# Shaping a minibinder against an OsmC family protein

One arginine on a target helix meets acidic side chains, aromatic rings and the backbone of the starting binder. The target is a eukaryotic OsmC family protein, and the binder has 76 residues.

Target sequence: MISSAVRRLSVRVSSAASAPNAARSPFAHTVIVGDKHRLLADEPIALGGSDSGPSPYDLLLASLGACTGMTLRMYAERKALPLLGVDVTLTHAKVYADDCAGCADKPKKIDRISRTITLHGPELSAEQRKRLLQIADMCPVHRTLEASAKVVTQLAPN

Starting binder: DEDNKVLKREEFIVLGKKGRPRLLVLDFLKSGRVRVSVYADKSKKKLLDSWTVPEAQIGLFRNAQDLYEVLFGDDD

Predicted starting complex, target first:
């Protein structure tokens, strides 16, 4: 692991800061990154939220999209490609797995994330566009989502 | 000159083309940039490539293999 001097900031998600206003919205939470970046997490009104911020899966998609864009720009700079900008559009759904042959009594659902990338660069060749698409698969968040991440849980001391 | 002073160095074994082990060296410079170098092996006798990036780009990656593949994977 790279132990760079650039530290990854911690993320704190808290219902306490929104408790008076969140009495009617049980999903609203304050997201604080490194004691300086702030946003709300919530759910749509149709699902009982107050729509005051992105849902948890919206945040998951946003992290993948940001990582995708940053990785593509890093590669393009390395190769001096004429890439002017990147847009990444992502959706998520739970779907039944297409390869579940023989699971007659127990269908599997998987999380499908669809990622559509728009490359802004009229001077990009077809070969460069194809390679940029391959580079998107190398972004670290993409690889983390496809790997077996381990979540370790504990209670904070009193 | 002073901006090129190496404040910290980290070294990693990464896998190049056909699984060949390579030495990836990160020199953290006083300028706030990181010089990333690929050597053929631990001897450092043959420099294969080098690229200098802001330290924030290093922070995007959690491991040396992923960084190596994005910056230098095409060169195999």

All structures and binding outcomes here come from computation, and none has been measured. Each mutant is made from, and compared with, the parent sequence, meaning the best binder so far. Mutations always name binder residues.

## 1. p.Phe61Leu

Phe61, in a binder loop, rests against target Met74 and Pro140. Can leucine replace it?

Prediction: The modelled interface deteriorates, so Phe61 stays. Leucine reaches the same partners but probably fills the space less completely.

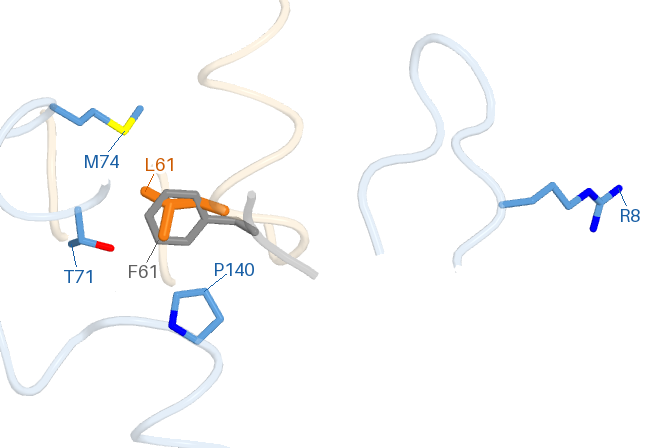
p.Phe61Leu, with the old side chain gray, the new one orange, and target Arg8, Thr71, Met74 and Pro140 blue. The close-ups each come from a single predicted structure, whose polar contacts are dashed; only those that persist from model to model count as bonds in the text.

## 2. p.Leu60Ser + p.Asp74Val

Binder Leu60, in helix 1, touches target Met70 and Pro140. Binder Asp74, in helix 2, hydrogen-bonds to target Tyr75, contacts Lys79 and pairs with Arg131. What follows from replacing both?

Prediction: This mutant is expected to be a weaker binder and cannot be placed reliably. Lost nonpolar contact or the lost salt bridge could be responsible.

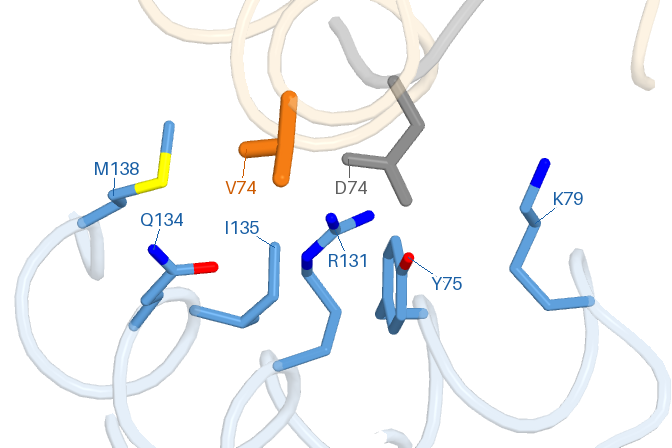
p.Asp74Val near target Tyr75, Lys79 and Arg131.

## 3. p.Leu60Gln

What if only Leu60 changes, putting an amide beside target Met70 and Pro140?

Prediction: Expected binding is about the same, and the parent sequence stays. Glutamine still touches target Pro140 and hydrogen-bonds to Thr71, perhaps offsetting the lost Met70 contact.

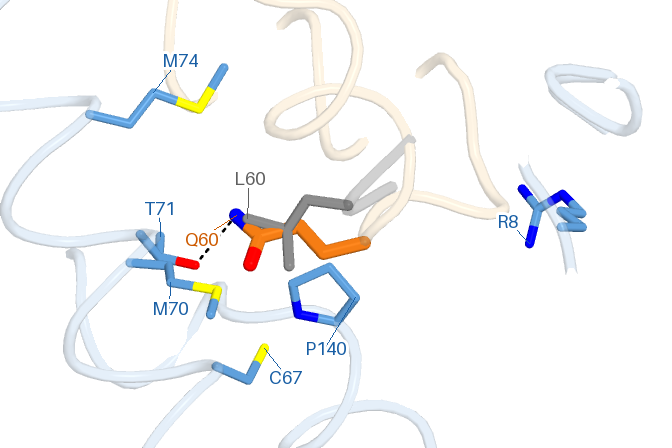
p.Leu60Gln near target Met70, Thr71 and Pro140.

## 4. p.Asp49Ser + p.Glu55Lys

Binder Asp49, on strand 4, forms a salt bridge with target Arg78. Binder Glu55, in helix 1, touches target Val6 and hydrogen-bonds to its backbone. What happens without these acids?

Prediction: The modelled interface improves, and both mutations enter the parent sequence. Ser49 hydrogen-bonds to target Arg78, while Lys55 touches target Val6 and bonds to the Ala5 backbone. Binder Phe61 also gains a backbone hydrogen bond to target Arg8. Neither mutation can be credited alone.

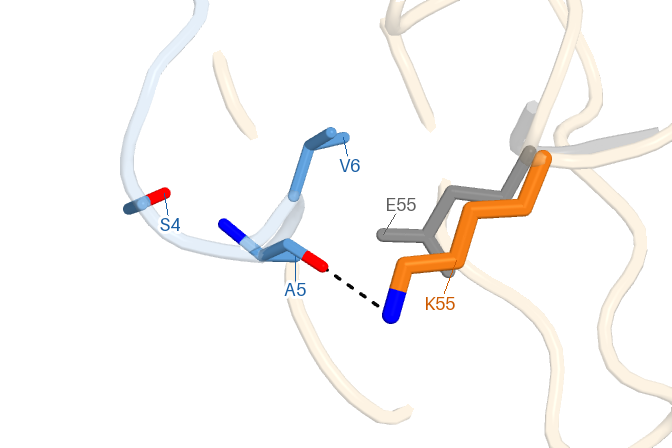
p.Glu55Lys beside target Ser4, Ala5 and Val6.

## 5. p.Phe61Leu

Binder Phe61 still lies against target Met74 and Pro140. How does leucine fare in the new parent sequence?

Prediction: A weaker binder is again expected. Leucine keeps those contacts but loses the backbone bond to target Arg8. The repeat suggests that the larger ring fits better.

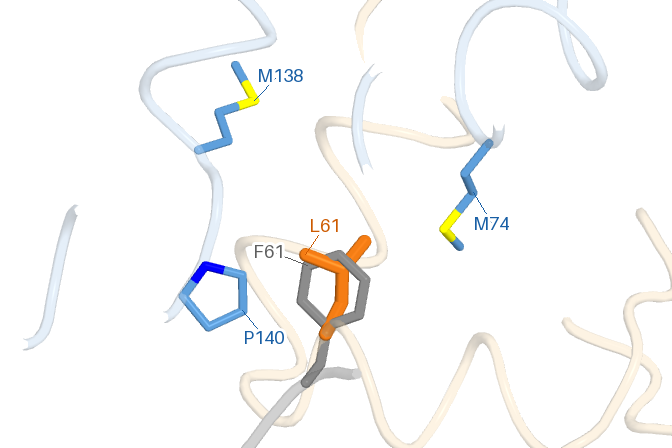
p.Phe61Leu with target Met74, Met138 and Pro140.

## 6. p.Lys55Phe + p.Phe61Arg

Binder Lys55 meets target Ala5 and Val6, and binder Phe61 covers target Met74 and Pro140. Can ring and positive charge trade places?

Prediction: The modelled interface deteriorates sharply, leaving no dependable arrangement. A charge against nonpolar surface is a plausible cause, though both mutations may contribute.

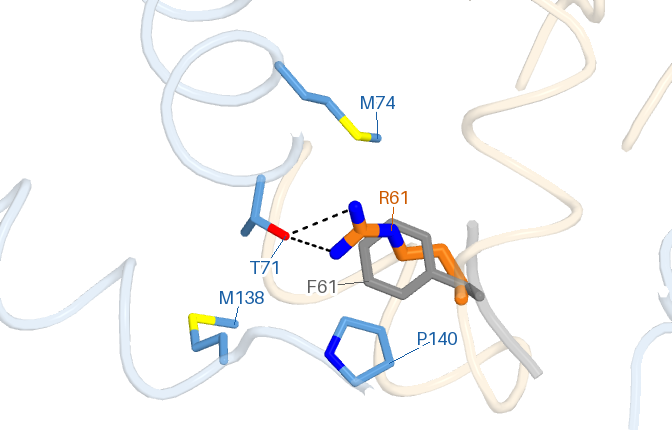
p.Phe61Arg with target Thr71, Met74, Met138 and Pro140.

## 7. p.Val70Phe + p.Phe72Gln

In binder helix 2, Val70 sits against target Thr71 and Met138, and Phe72 against target Arg78. What does moving the ring do?

Prediction: This is expected to be a much weaker binder. Phe70 also reaches target Tyr75, but Gln72 has no stable partner, and binder Ser49 and Trp51 lose target Arg78. Crowding or uncovering that arginine may be the cause.

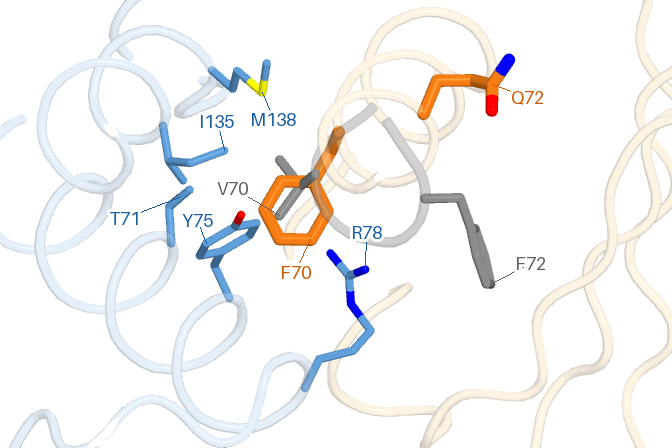
p.Val70Phe + p.Phe72Gln near target Thr71, Tyr75, Arg78 and Met138.

## 8. p.Phe12Glu + p.Gln57Ser

Binder Phe12, on strand 1, contacts target Met1 and Ile2. Binder Gln57, in helix 1, touches target Met74 and hydrogen-bonds to Glu77. Do an acid and a serine suit these places?

Prediction: The modelled interface deteriorates. Glu12 bonds to the target's Met1 backbone, and Ser57 keeps target Met74 but loses Glu77, perhaps for lack of reach. The two effects are not separated.

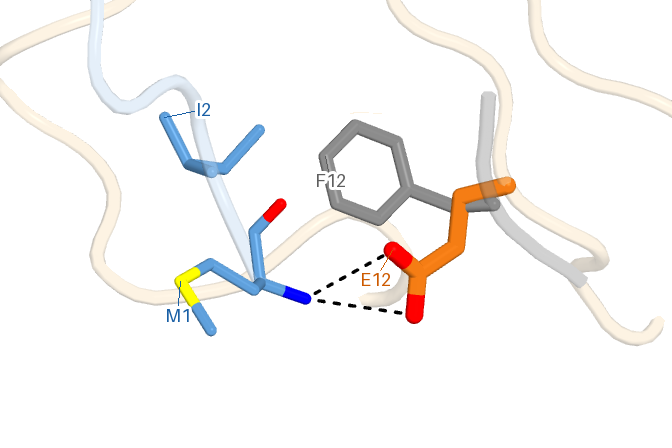
p.Phe12Glu beside target Met1 and Ile2.

## 9. p.Glu69Gln

Binder Glu69, in helix 2, forms a salt bridge with target Arg143. Does its charge matter?

Prediction: Modelled binding holds roughly level, and the parent sequence stays. Gln69 only grazes target Met138, so this bridge seems dispensable, possibly because binder Asp66 also pairs with that arginine.

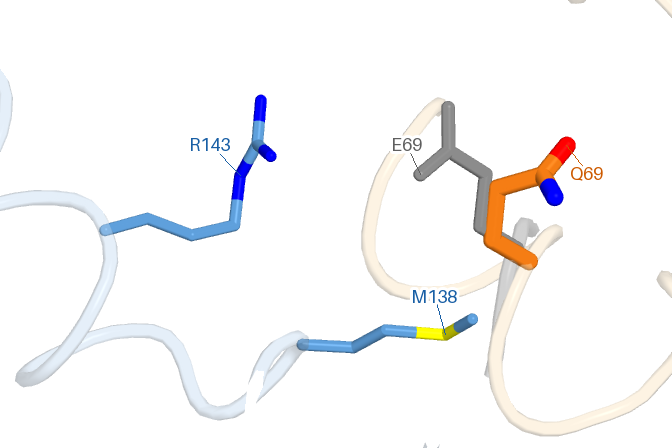
p.Glu69Gln with target Met138 and Arg143.

## 10. p.Phe12Ser

What if binder Phe12 alone changes, taking its ring away from target Met1 and Ile2?

Prediction: Little change in binding is expected, and the mutation is not kept. Serine makes no lasting contact, suggesting that the ring contributes little.

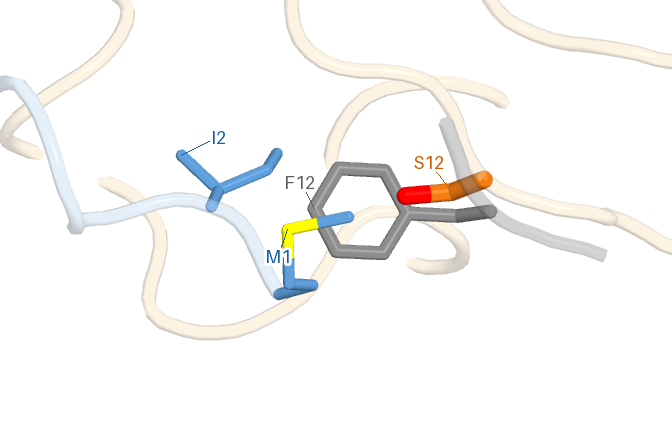
p.Phe12Ser beside target Met1 and Ile2.

## 11. p.Glu10Gln + p.Leu26Tyr

Binder Glu10, on strand 1, brushes target Ile2, Ser3 and Ser4, while binder Leu26, on strand 2, just reaches Ile2. How do an amide and a bulky ring compare?

Prediction: A weaker binder is expected. Neither new residue holds a contact, and the binder shifts, bringing its Arg62 near the likewise positive target Arg143. Light contacts may still help set orientation.

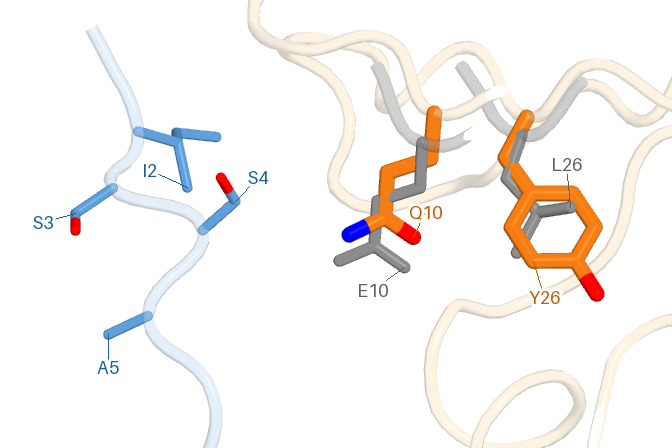
p.Glu10Gln + p.Leu26Tyr along target Ile2 through Ala5.

## 12. p.Leu71Glu

Binder Leu71, in helix 2, leans on target Met74 and Arg78, and its backbone hydrogen-bonds to the latter. Would an acid suit this spot?

Prediction: The modelled interface deteriorates greatly, and no trustworthy placement emerges. Despite the nearby positive charge, the position appears to need nonpolar bulk.

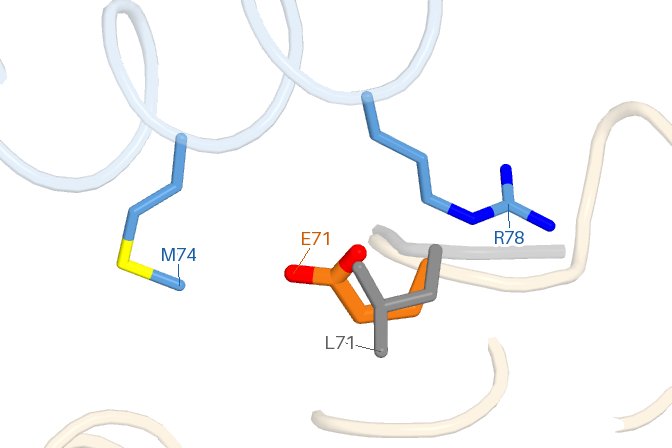
p.Leu71Glu with target Met74 and Arg78.

## 13. p.Arg62Ala + p.Asp75Asn

Binder loop residue Arg62 touches target Arg8 despite their like charges. Binder Asp75, in helix 2, forms salt bridges with target Arg78 and Lys79. What does neutralizing both do?

Prediction: The mutant is expected to be a far weaker binder. Ala62 makes a backbone hydrogen bond with target Ile2, while Asn75 only skims its former partners. Lost salt bridges may contribute, but neither mutation is isolated.

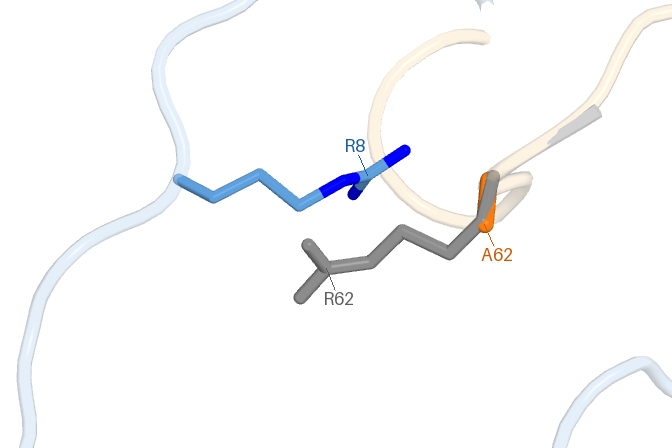
p.Arg62Ala beside target Arg8.

## 14. p.Lys8Glu + p.Leu60Ala

Binder Lys8, on strand 1, touches target Ala5, and binder Leu60 now meets target Cys67, Met70 and Pro140. What comes of reversing one charge and trimming the leucine?

Prediction: The modelled interface deteriorates. Glu8 hydrogen-bonds to target Ser4 and the Ala5 backbone, but Ala60 scarcely reaches target Pro140. The vacated space may outweigh the new bonds.

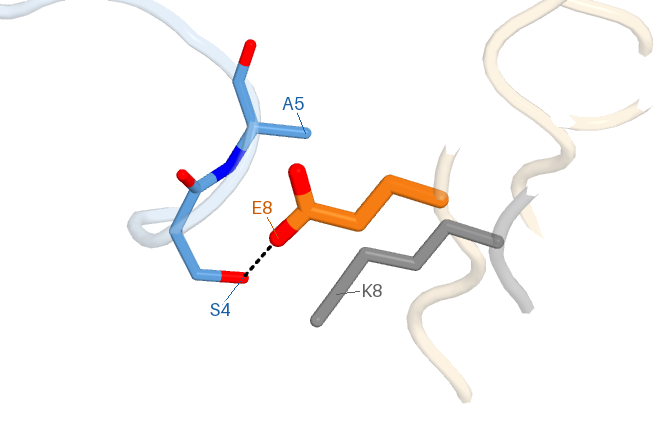
p.Lys8Glu with target Ser4 and Ala5.

## 15. p.Lys55Met

Binder Lys55 bonds to the target's Ala5 backbone and touches Val6. Can uncharged methionine stand in?

Prediction: Expected binding is essentially unchanged, and lysine stays. Methionine retains only the Val6 contact, so neither charge nor hydrogen bond seems essential.

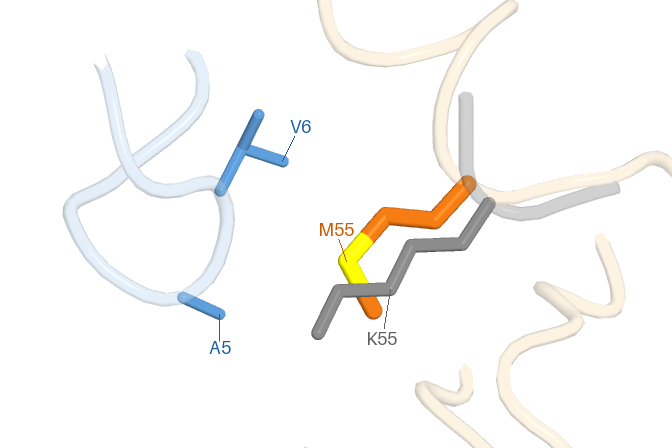
p.Lys55Met beside target Ala5 and Val6.

## 16. p.Leu60Phe

Binder Leu60 lies against target Cys67, Met70 and Pro140. Is there room for a ring?

Prediction: This mutant is expected to be a stronger binder and becomes the parent sequence. Phenylalanine keeps those partners and adds target Thr71 and Met74, probably filling this largely nonpolar patch more fully.

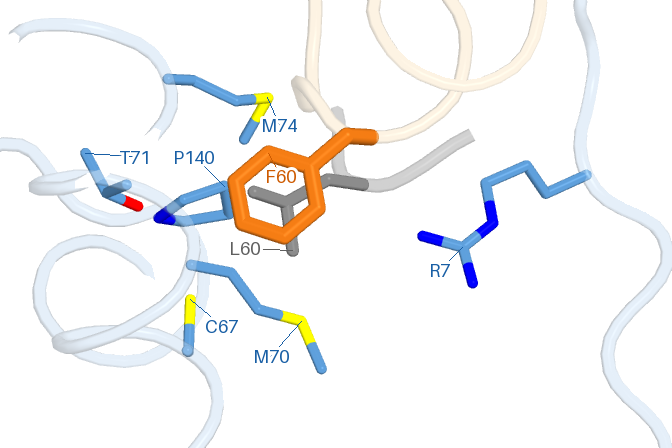
p.Leu60Phe among target Cys67, Met70, Thr71, Met74 and Pro140.

## 17. p.Phe12Glu + p.Asp75Phe

Binder Phe12 touches target Met1 and Ile2, and binder Asp75 pairs with target Arg78 and Lys79. What if ring and acid switch sites?

Prediction: The modelled interface is about as good, and the parent sequence stays. Glu12 contacts its partners only faintly. Phe75 lies against target Arg78 and Lys79, perhaps replacing salt bridges with contact along their long side chains.

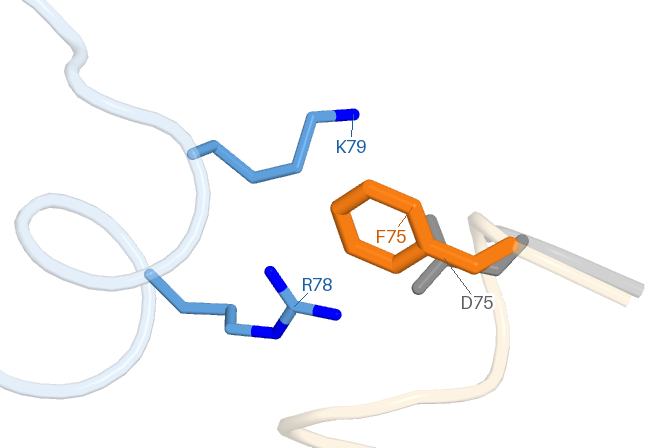
p.Asp75Phe with target Arg78 and Lys79.

## What this target wants from a binder

The best design carries p.Asp49Ser + p.Glu55Lys + p.Leu60Phe. It is expected to be a much stronger binder than the start, and its interface is predicted with confidence.

Final binder: DEDNKVLKREEFIVLGKKGRPRLLVLDFLKSGRVRVSVYADKSKKKLLSSWTVPKAQIGFFRNAQDLYEVLFGDDD

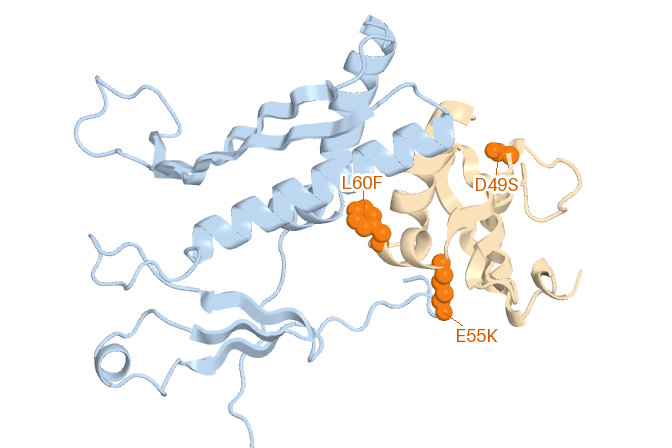
The final complex, with the target pale blue, the binder pale orange and the mutated side chains as orange spheres.

The predictions favor a nonpolar center: phenylalanine at binder positions 60 and 61, near target Met74 and Pro140, and leucine at 71. Phe61 is preferred to leucine, although it shows no direct target contact in the final model.

Around target Arg78, they favor keeping binder Trp51 and Phe72, with a compact Val70 nearby. Ser49 and Lys55 are favored as a pair, though methionine also serves at 55. Binder Asp74 and Asp75 complement target Arg131, Arg78 and Lys79, but the evidence comes from paired mutations, and a ring at 75 is tolerated in one pair. Binder positions 12 and 69 appear more forgiving.

The predictions disfavor an acid at binder position 71. Less certainly, because other mutations accompany them, they also disfavor arginine at 61, very small residues at 60, and neutralizing 62 and 75 together.